The target is a DUF7344 domain-containing protein from Halostella, or possibly one domain of it.

Target sequence: MTVTVGDPNDVFCALSDARRRHVLYYLLEHDDASLDELADVISGWLTVGRGMTTTPHRRNRIRTDLHHVHLPMLADFGFLEYDWESHHVELRDLSDEIHKLLDESLSVERARTTETPSPLRSQGG

Starting antibody Fv, with heavy (HC) and light (LC) chains each numbered sequentially: VH: DVQLQESGPGLVKPSQSLSLTCSVTGYSITSAPQWSWIRQFPGNKLEWMGYIFIDGETYFNPSLKSRFSITRDTSKNQFFLKLNSVTTEDTATYYCTRGDPKMQGFDFWGQGTSVTVSS VL: DIQLTQTTSSLSASLGDRVTISCRASQDIGFQLNWYQQKPDGTVKLLIYYAKFLHSGVPSRFTASGSGRDYSLAISNLEQEDIATYFCQQSYNNSYTFGGGTKLEIK

A model of the two together, with the target as the first chain:
Amino acid sequence: MTVTVGDPNDVFCALSDARRRHVLYYLLEHDDASLDELADVISGWLTVGRGMTTTPHRRNRIRTDLHHVHLPMLADFGFLEYDWESHHVELRDLSDEIHKLLDESLSVERARTTETPSPLRSQGG
Amino acid sequence: DVQLQESGPGLVKPSQSLSLTCSVTGYSITSAPQWSWIRQFPGNKLEWMGYIFIDGETYFNPSLKSRFSITRDTSKNQFFLKLNSVTTEDTATYYCTRGDPKMQGFDFWGQGTSVTVSS
Amino acid sequence: DIQLTQTTSSLSASLGDRVTISCRASQDIGFQLNWYQQKPDGTVKLLIYYAKFLHSGVPSRFTASGSGRDYSLAISNLEQEDIATYFCQQSYNNSYTFGGGTKLEIK
Repeated sequence: MTVTVGDPNDVFCALSDARRRHVLYYLLEHDDASLDELADVISGWLTVGRGMTTTPHRRNRIRTDLHHVHLPMLADFGFLEYDWESHHVELRDLSDEIHKLLDESLSVERARTTETPSPLRSQGG
Repeated sequence: DVQLQESGPGLVKPSQSLSLTCSVTGYSITSAPQWSWIRQFPGNKLEWMGYIFIDGETYFNPSLKSRFSITRDTSKNQFFLKLNSVTTEDTATYYCTRGDPKMQGFDFWGQGTSVTVSS
Repeated sequence: DIQLTQTTSSLSASLGDRVTISCRASQDIGFQLNWYQQKPDGTVKLLIYYAKFLHSGVPSRFTASGSGRDYSLAISNLEQEDIATYFCQQSYNNSYTFGGGTKLEIK
């Protein structure tokens, strides 16, 4: 049975944690991912955005938290499907309203982390 | 109606192992992602001990990691606690609980079973 | 490790009163705080999840608020059935810790 995001309290709970937000940002871009890919995404966010060194132990802890907590939570809210046997994650069809909310949240998130006043957001090689 | 009930010995000698059973009725333990053991010491302090996840993986409070295990028997709709090398500091009331991923909390609790560790 | 402090361990009030129970975290926990009621017979119920939302079946005279490190549970129009010990619990880092509890007695 398809579950869709509809309860504002669920949206608040889902989006109040940066780890869950970064999972959703990645899936907005890529549509699906493996658990290990998402562990790498969160590890990368911690290294670049928070200045934290990601050790094998810390990465393993991030993976465990995603597997046991964050992915099941997001699935129960209706944001994604998580197959805990195969570790496959797939973004569900979200309403236009939820898409716009996530896009705006990502825009705010990127403005805080870059703090670079560039009109074109140069990617410079 | 979901109901959880703990069972096991009320008295255990130091250095032995404590084994407890949580029997779940009205709900399949394979339908929720997490099932936990929580204990309450004299003086009311609550300590989360660990959970077993739907795929059988476990995650434990680091203070108990080397002494504590959780297993399950899905055909009997039960999960189990084993705590090795007990001391009098393990005297507590033991609760089994269901974890809810949306709330990140424990929405159903057993009645608790009192365990005393003494010589 | 995230510590939760409930500075009031025991509190006495009259029927019909309003009381407030506090919980302070050792760091910002991002609303990831729940409240539980433990009756004298040992029965435990979840009251409030995620700092502010009533669990199903909980009377509306229970309310909660807070953010960052500071959280509170308020009980209005106290009834005899509210005699209990109240615990906060956090889940920020897949590490579930509880406050020390606040015992509520009705005069």

Every structure and binding change here is computed by a predictive model, and none is measured.

The first variant combines HC Phe53 to Tyr, HC Tyr59 to Asp and LC Tyr96 to Leu. HC Phe53 rests against target His67, His68 and Pro72, HC Tyr59 hydrogen-bonds to target Arg61 and leans on Thr64, and LC Tyr96 only grazes target Val69. With these substitutions, predicted binding weakens sharply. The model cannot place the antibody reliably, so the contacts offer no explanation, and the starting design remains the incumbent.

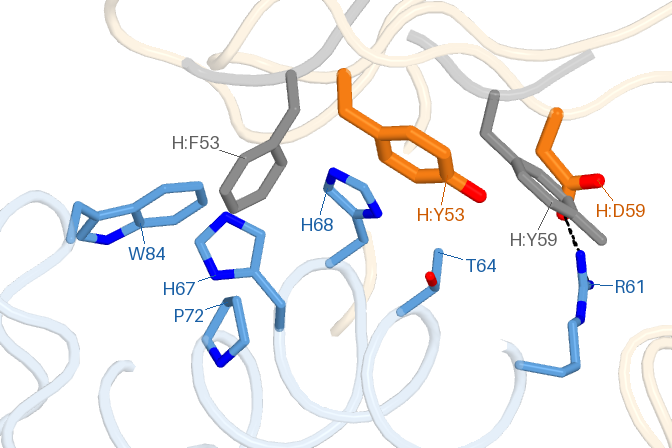
HC Phe53 to Tyr and HC Tyr59 to Asp near target Arg61, His67 and His68, with old side chains gray, new ones orange and target residues blue. Only one of the repeated predictions is pictured each time, with dashes for its possible hydrogen bonds; a bond that most other predictions lack is treated as absent in the text.

Next come HC Gln34 to Arg, LC Tyr50 to Phe and LC Ser95 to Met. HC Gln34 hydrogen-bonds to the backbone of target His68, while LC Ser95 has no lasting contact. LC Tyr50 covers target Phe12, Cys13 and Ser16 and hydrogen-bonds to Ser16, Arg20 and the Cys13 backbone.

Carrying these substitutions, the antibody is expected to be a stronger binder, and it becomes the incumbent. HC Arg34 keeps the backbone bond, LC Met95 stays off the target, and LC Phe50 lies against target Cys13 and Ser16. The tyrosine's hydrogen bonds seem dispensable, though no single substitution can claim the gain.

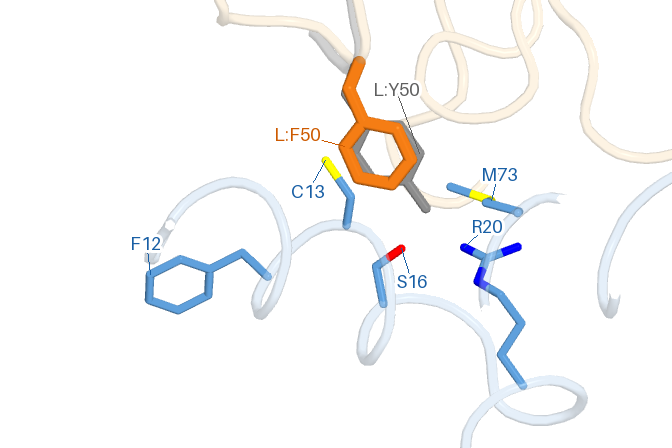
LC Tyr50 to Phe beside target Phe12, Cys13, Ser16 and Arg20.

LC Phe50 to Leu replaces the ring lying on target Cys13 and Ser16. Taken alone, this variant is predicted to bind far less tightly than the incumbent. The leucine reaches only Cys13, and HC Arg34 loses its bond to target His68. Since both tyrosine and phenylalanine serve here, this helix surface likely needs a broad, flat ring more than mere hydrophobicity.

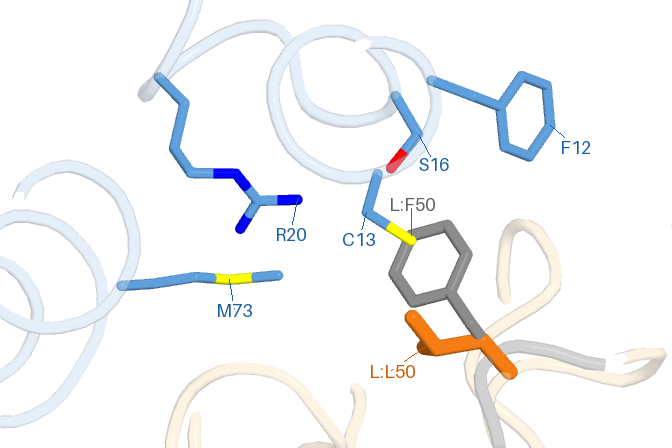
LC Phe50 to Leu beside target Cys13, Ser16 and Met73.

LC Phe53 to Ala trims a nearby ring that sits on target Asn9 and Cys13. Against the incumbent, the variant loses on predicted affinity. Alanine is too short to hold either contact, which suggests that covering this part of the helix contributes to the modelled binding.

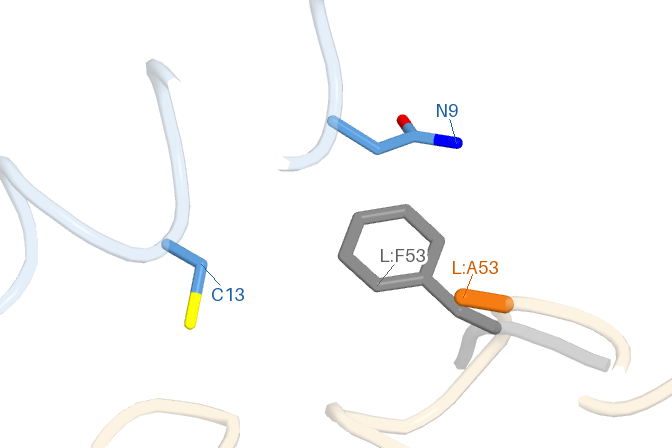
LC Phe53 to Ala beside target Asn9 and Cys13.

Another variant joins HC Phe53 to His, HC Pro101 to Ile and LC Phe53 to Ser. The HC ring touches target His67, His68 and Pro72, the proline meets target Pro72 and Asp76, and the LC ring covers target Asn9 and Cys13. What happens to predicted binding is that it drops steeply, and no trustworthy pose emerges. Shrinking LC Phe53 has already been costly, but the blame cannot be divided here.

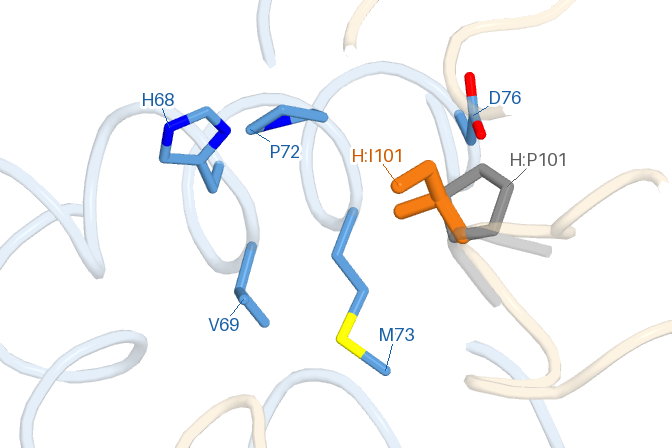
HC Pro101 to Ile near target Pro72, Met73 and Asp76.

HC Asp55 to Tyr, HC Glu57 to Lys and HC Pro101 to Arg arrive together. HC Asp55 hydrogen-bonds to target His67 and touches Trp84, HC Glu57 hydrogen-bonds to target His68, and the proline sits on target Pro72 and Asp76. Against the incumbent, the trio is predicted to leave a far poorer binder, with no dependable pose. Removing the acidic partners of the target's histidines is a plausible cause, but an untested one.

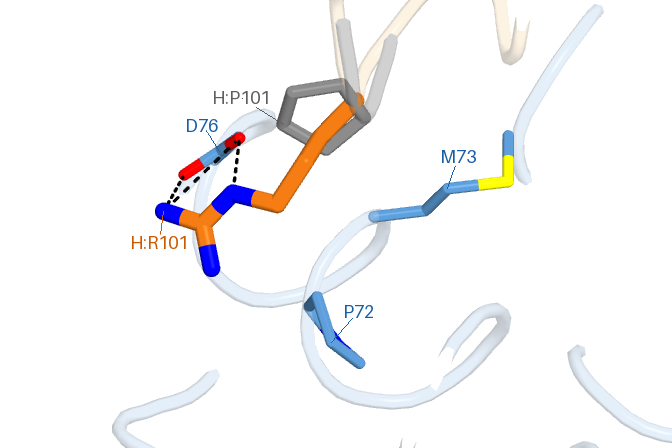
HC Pro101 to Arg near target Pro72, Met73 and Asp76.

Now HC Pro101 to Ile is made by itself, again replacing the proline against target Pro72 and Asp76. With this substitution, predicted binding improves, and the variant becomes the incumbent. The isoleucine keeps target Pro72 and trades Asp76 for Met73, although HC Arg34 lets go of target His68. A branched hydrocarbon probably suits this nonpolar patch. The earlier collapse with this isoleucine thus likely involved the accompanying phenylalanine replacements.

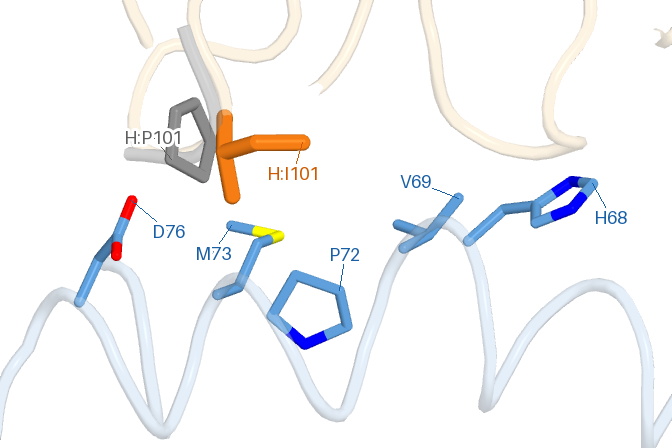
HC Pro101 to Ile among target Val69, Pro72, Met73 and Asp76.

The next set is HC Tyr51 to Phe, HC Ile101 to Leu and LC Gly30 to Asn. HC Tyr51 both presses on and hydrogen-bonds to target His68, HC Ile101 touches target Pro72 and Met73, and LC Gly30 brushes target Ser16. Carrying these, the antibody is expected to be a weaker binder than the incumbent.

HC Phe51 drops away from target His68, HC Leu101 keeps only target Pro72, and HC Phe53 slips off target His67 and Pro72. A new bond from LC Asn30 to the backbone of target Ser16 apparently cannot compensate. The lost hydroxyl and the leucine's different shape are both suspects.

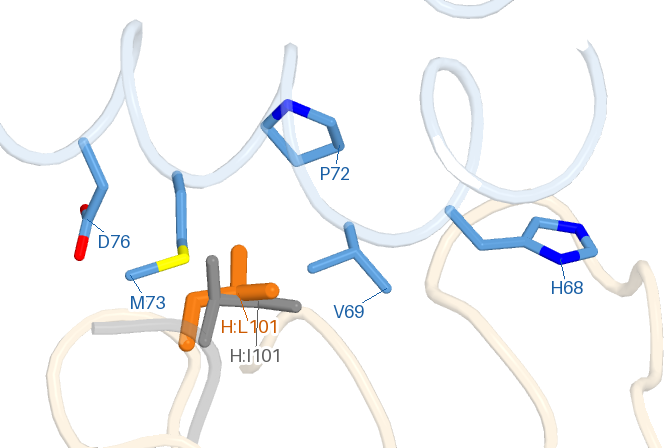
HC Ile101 to Leu beside target Pro72 and Met73.

Three aromatics change in LC Phe31 to Leu, LC Phe53 to Tyr and LC Tyr92 to Trp. LC Phe31 touches target Phe12, LC Phe53 spans target Asn9, Phe12 and Cys13, and the backbone of LC Tyr92 bonds to target Arg19. This variant is predicted to bind less tightly than the incumbent. LC Leu31, LC Tyr53 and the unchanged LC Lys52 all lose target Phe12, while LC Trp92 only skims target Asp17 and Arg19. Uncovering Phe12 is a likely part of the cost.

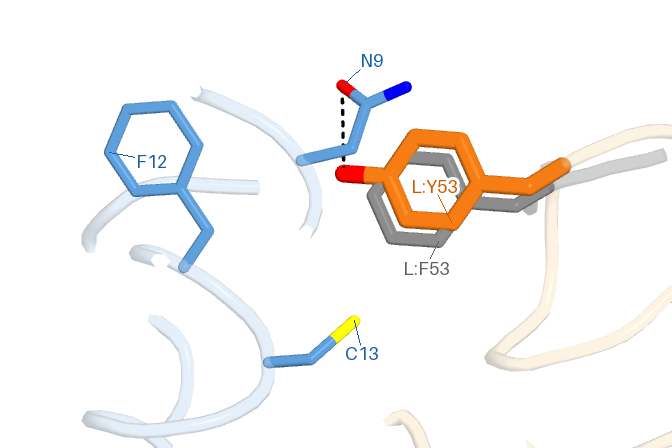
LC Phe53 to Tyr beside target Asn9, Phe12 and Cys13.

HC Gly99 to Leu adds a side chain at a position with no stable target contact. Against the incumbent, the variant loses on predicted affinity. The leucine also stays clear of the target, so its effect is presumably indirect, perhaps through the shape of CDR-H3. HC Arg34 regains its bond to target His68, but HC Tyr51 and HC Phe53 no longer press against that histidine.

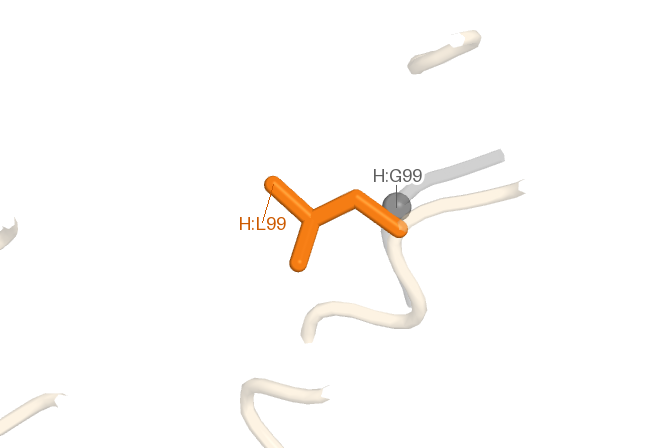
HC Gly99 to Leu, with no target residue close enough to draw.

HC Gly99 to Leu appears again, now with HC Tyr59 to Trp and LC Gln27 to Asp. Of the old residues, only HC Tyr59 engages the target, bonding to Arg61 and touching Thr64. Predicted binding goes up, and all three substitutions enter the incumbent.

HC Trp59 lies against target Arg61 and Thr64, and HC Ile101 adds target Asp76. HC Leu99 and LC Asp27 make no persistent contact. A broad indole suits an arginine side chain, making the tryptophan the likeliest contributor, though it is not tested separately. The leucine hurt on its own, so it may be merely tolerated here.

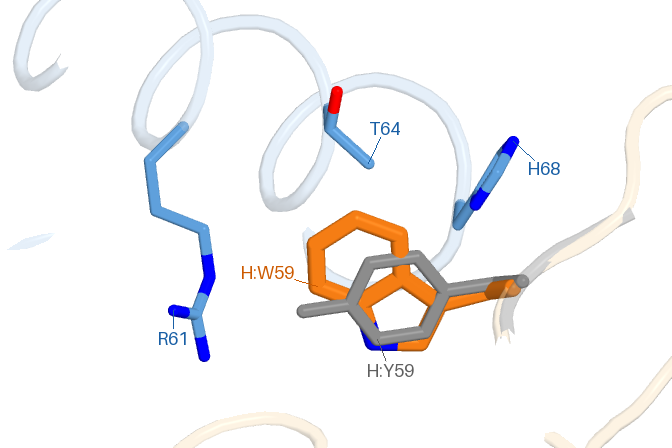
HC Tyr59 to Trp beside target Arg61, Thr64 and His68.

HC Asp55 to Glu, LC Phe31 to Thr and LC Asn94 to Gly follow. HC Asp55 bonds to target His67, LC Phe31 rests on target Phe12, and LC Asn94 bonds to target Asp65 while touching Val69. Against the incumbent, these substitutions are predicted to leave a much poorer binder. The longer glutamate misses His67, the two smaller LC residues hardly reach their partners, and HC Tyr51 loses target His68. Charge alone seems insufficient to hold the His67 bond.

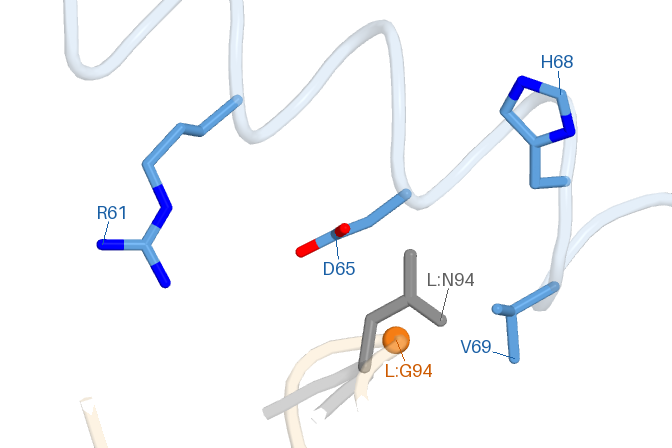
LC Asn94 to Gly near target Asp65 and Val69.

Another variant pairs HC Tyr51 to Arg with LC Phe31 to Asp and LC Phe53 to Asn. The tyrosine holds target His68, and both phenylalanines meet target Phe12, with LC Phe53 also covering target Asn9 and Cys13. With these substitutions, predicted binding weakens greatly. HC Arg51 still touches and bonds to His68, but the small polar LC residues scarcely meet the target. That points to lost aromatic packing, without clearing the arginine.

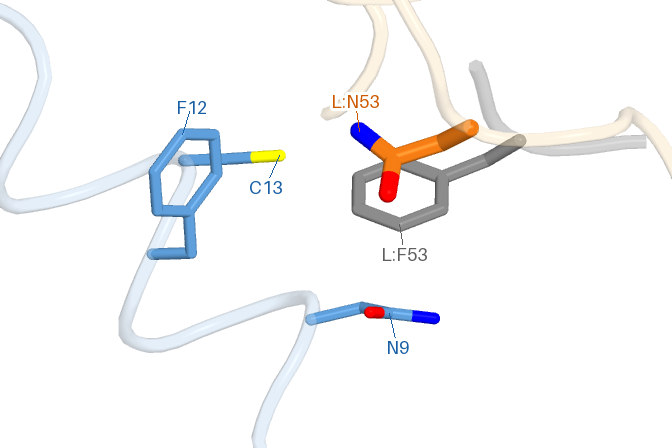
LC Phe53 to Asn beside target Asn9, Phe12 and Cys13.

Then come HC Glu57 to Tyr, LC Ile29 to Trp and LC Asn94 to Thr. HC Glu57 bonds to target His68, LC Ile29 has no regular target contact, and LC Asn94 holds target Asp65 and Val69. Carrying these, the antibody is modelled as a far weaker binder than the incumbent. The pose shifts: HC Tyr57 and LC Thr94 lean on target His68 without hydrogen bonds, while HC Tyr51 and HC Phe53 stop packing there. The old polar bonds may help set the pose, though the bulky LC Trp29 could also distort its loop.

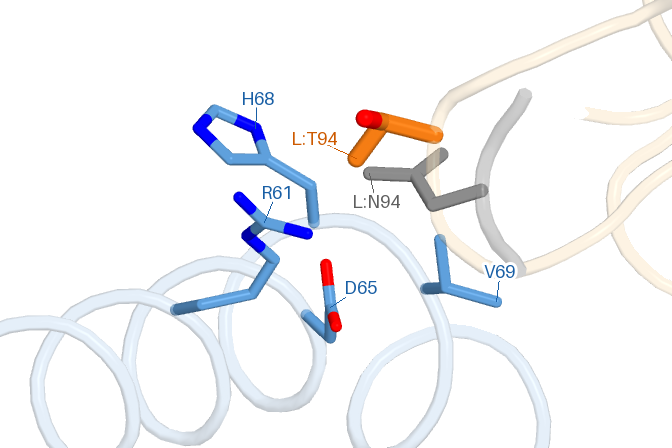
LC Asn94 to Thr among target Asp65, His68 and Val69.

HC Phe53 to Tyr returns alongside HC Ile54 to Ala and LC Gly30 to Pro. HC Phe53 covers target His67, His68 and Pro72, HC Ile54 touches target Trp84, and LC Gly30 grazes target Ser16. This variant is expected to bind less tightly than the incumbent. HC Tyr53 bonds to target His68 and reaches Trp84, which HC Ala54 no longer touches, and LC Pro30 still only grazes target Ser16. Meanwhile HC Tyr51 and HC Asp55 lose their bonds to the target's histidines, so the rearrangement seems to cost more than it adds.

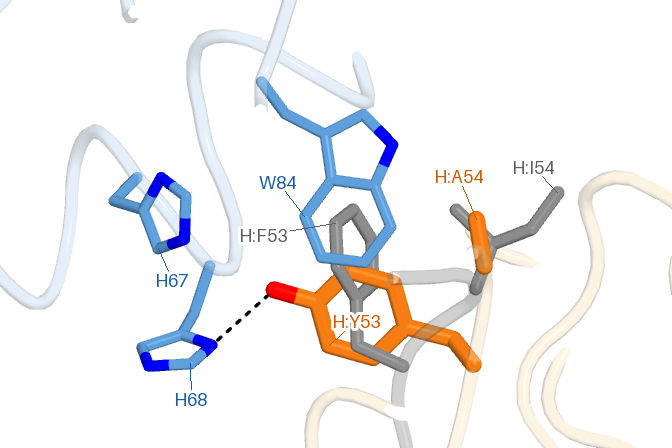
HC Phe53 to Tyr and HC Ile54 to Ala near target His67, His68 and Trp84, with the old binder overlaid on the new pose.

The best design overall carries HC Arg34, Trp59, Leu99 and Ile101 with LC Asp27, Phe50 and Met95. It has a confidently modelled interface and is predicted to bind far better than the start.

Final sequence: VH: DVQLQESGPGLVKPSQSLSLTCSVTGYSITSAPRWSWIRQFPGNKLEWMGYIFIDGETWFNPSLKSRFSITRDTSKNQFFLKLNSVTTEDTATYYCTRLDIKMQGFDFWGQGTSVTVSS VL: DIQLTQTTSSLSASLGDRVTISCRASDDIGFQLNWYQQKPDGTVKLLIYFAKFLHSGVPSRFTASGSGRDYSLAISNLEQEDIATYFCQQSYNNMYTFGGGTKLEIK

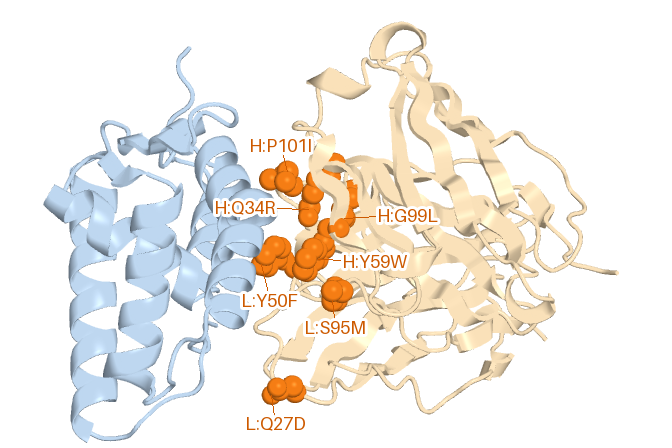
The final complex, with the target pale blue, the binder pale orange and side chains that differ from the start as orange spheres.

The predictions favor aromatic cover for the target helix running from Asn9 to Ser16, supplied by LC Phe31, Phe50 and Phe53. They also favor a branched hydrophobe, HC Ile101, against target Pro72 and Met73. Single substitutions support LC Phe50, LC Phe53 and HC Ile101 directly, while the other preferences rest on combined changes or modelled contacts.

Around target His67 and His68, the favored arrangement mixes rings, HC Tyr51 and Phe53, with acidic hydrogen-bond partners, HC Asp55 and Glu57. HC Trp59 provides a broad surface for target Arg61 and Thr64, LC Asn94 an amide for target Asp65, and HC Lys102 a salt bridge to target Asp10. The changes to avoid, on these predictions, are swapping the LC rings for smaller or aliphatic side chains and disturbing the bonds around the target's histidines, even when new contacts appear in exchange.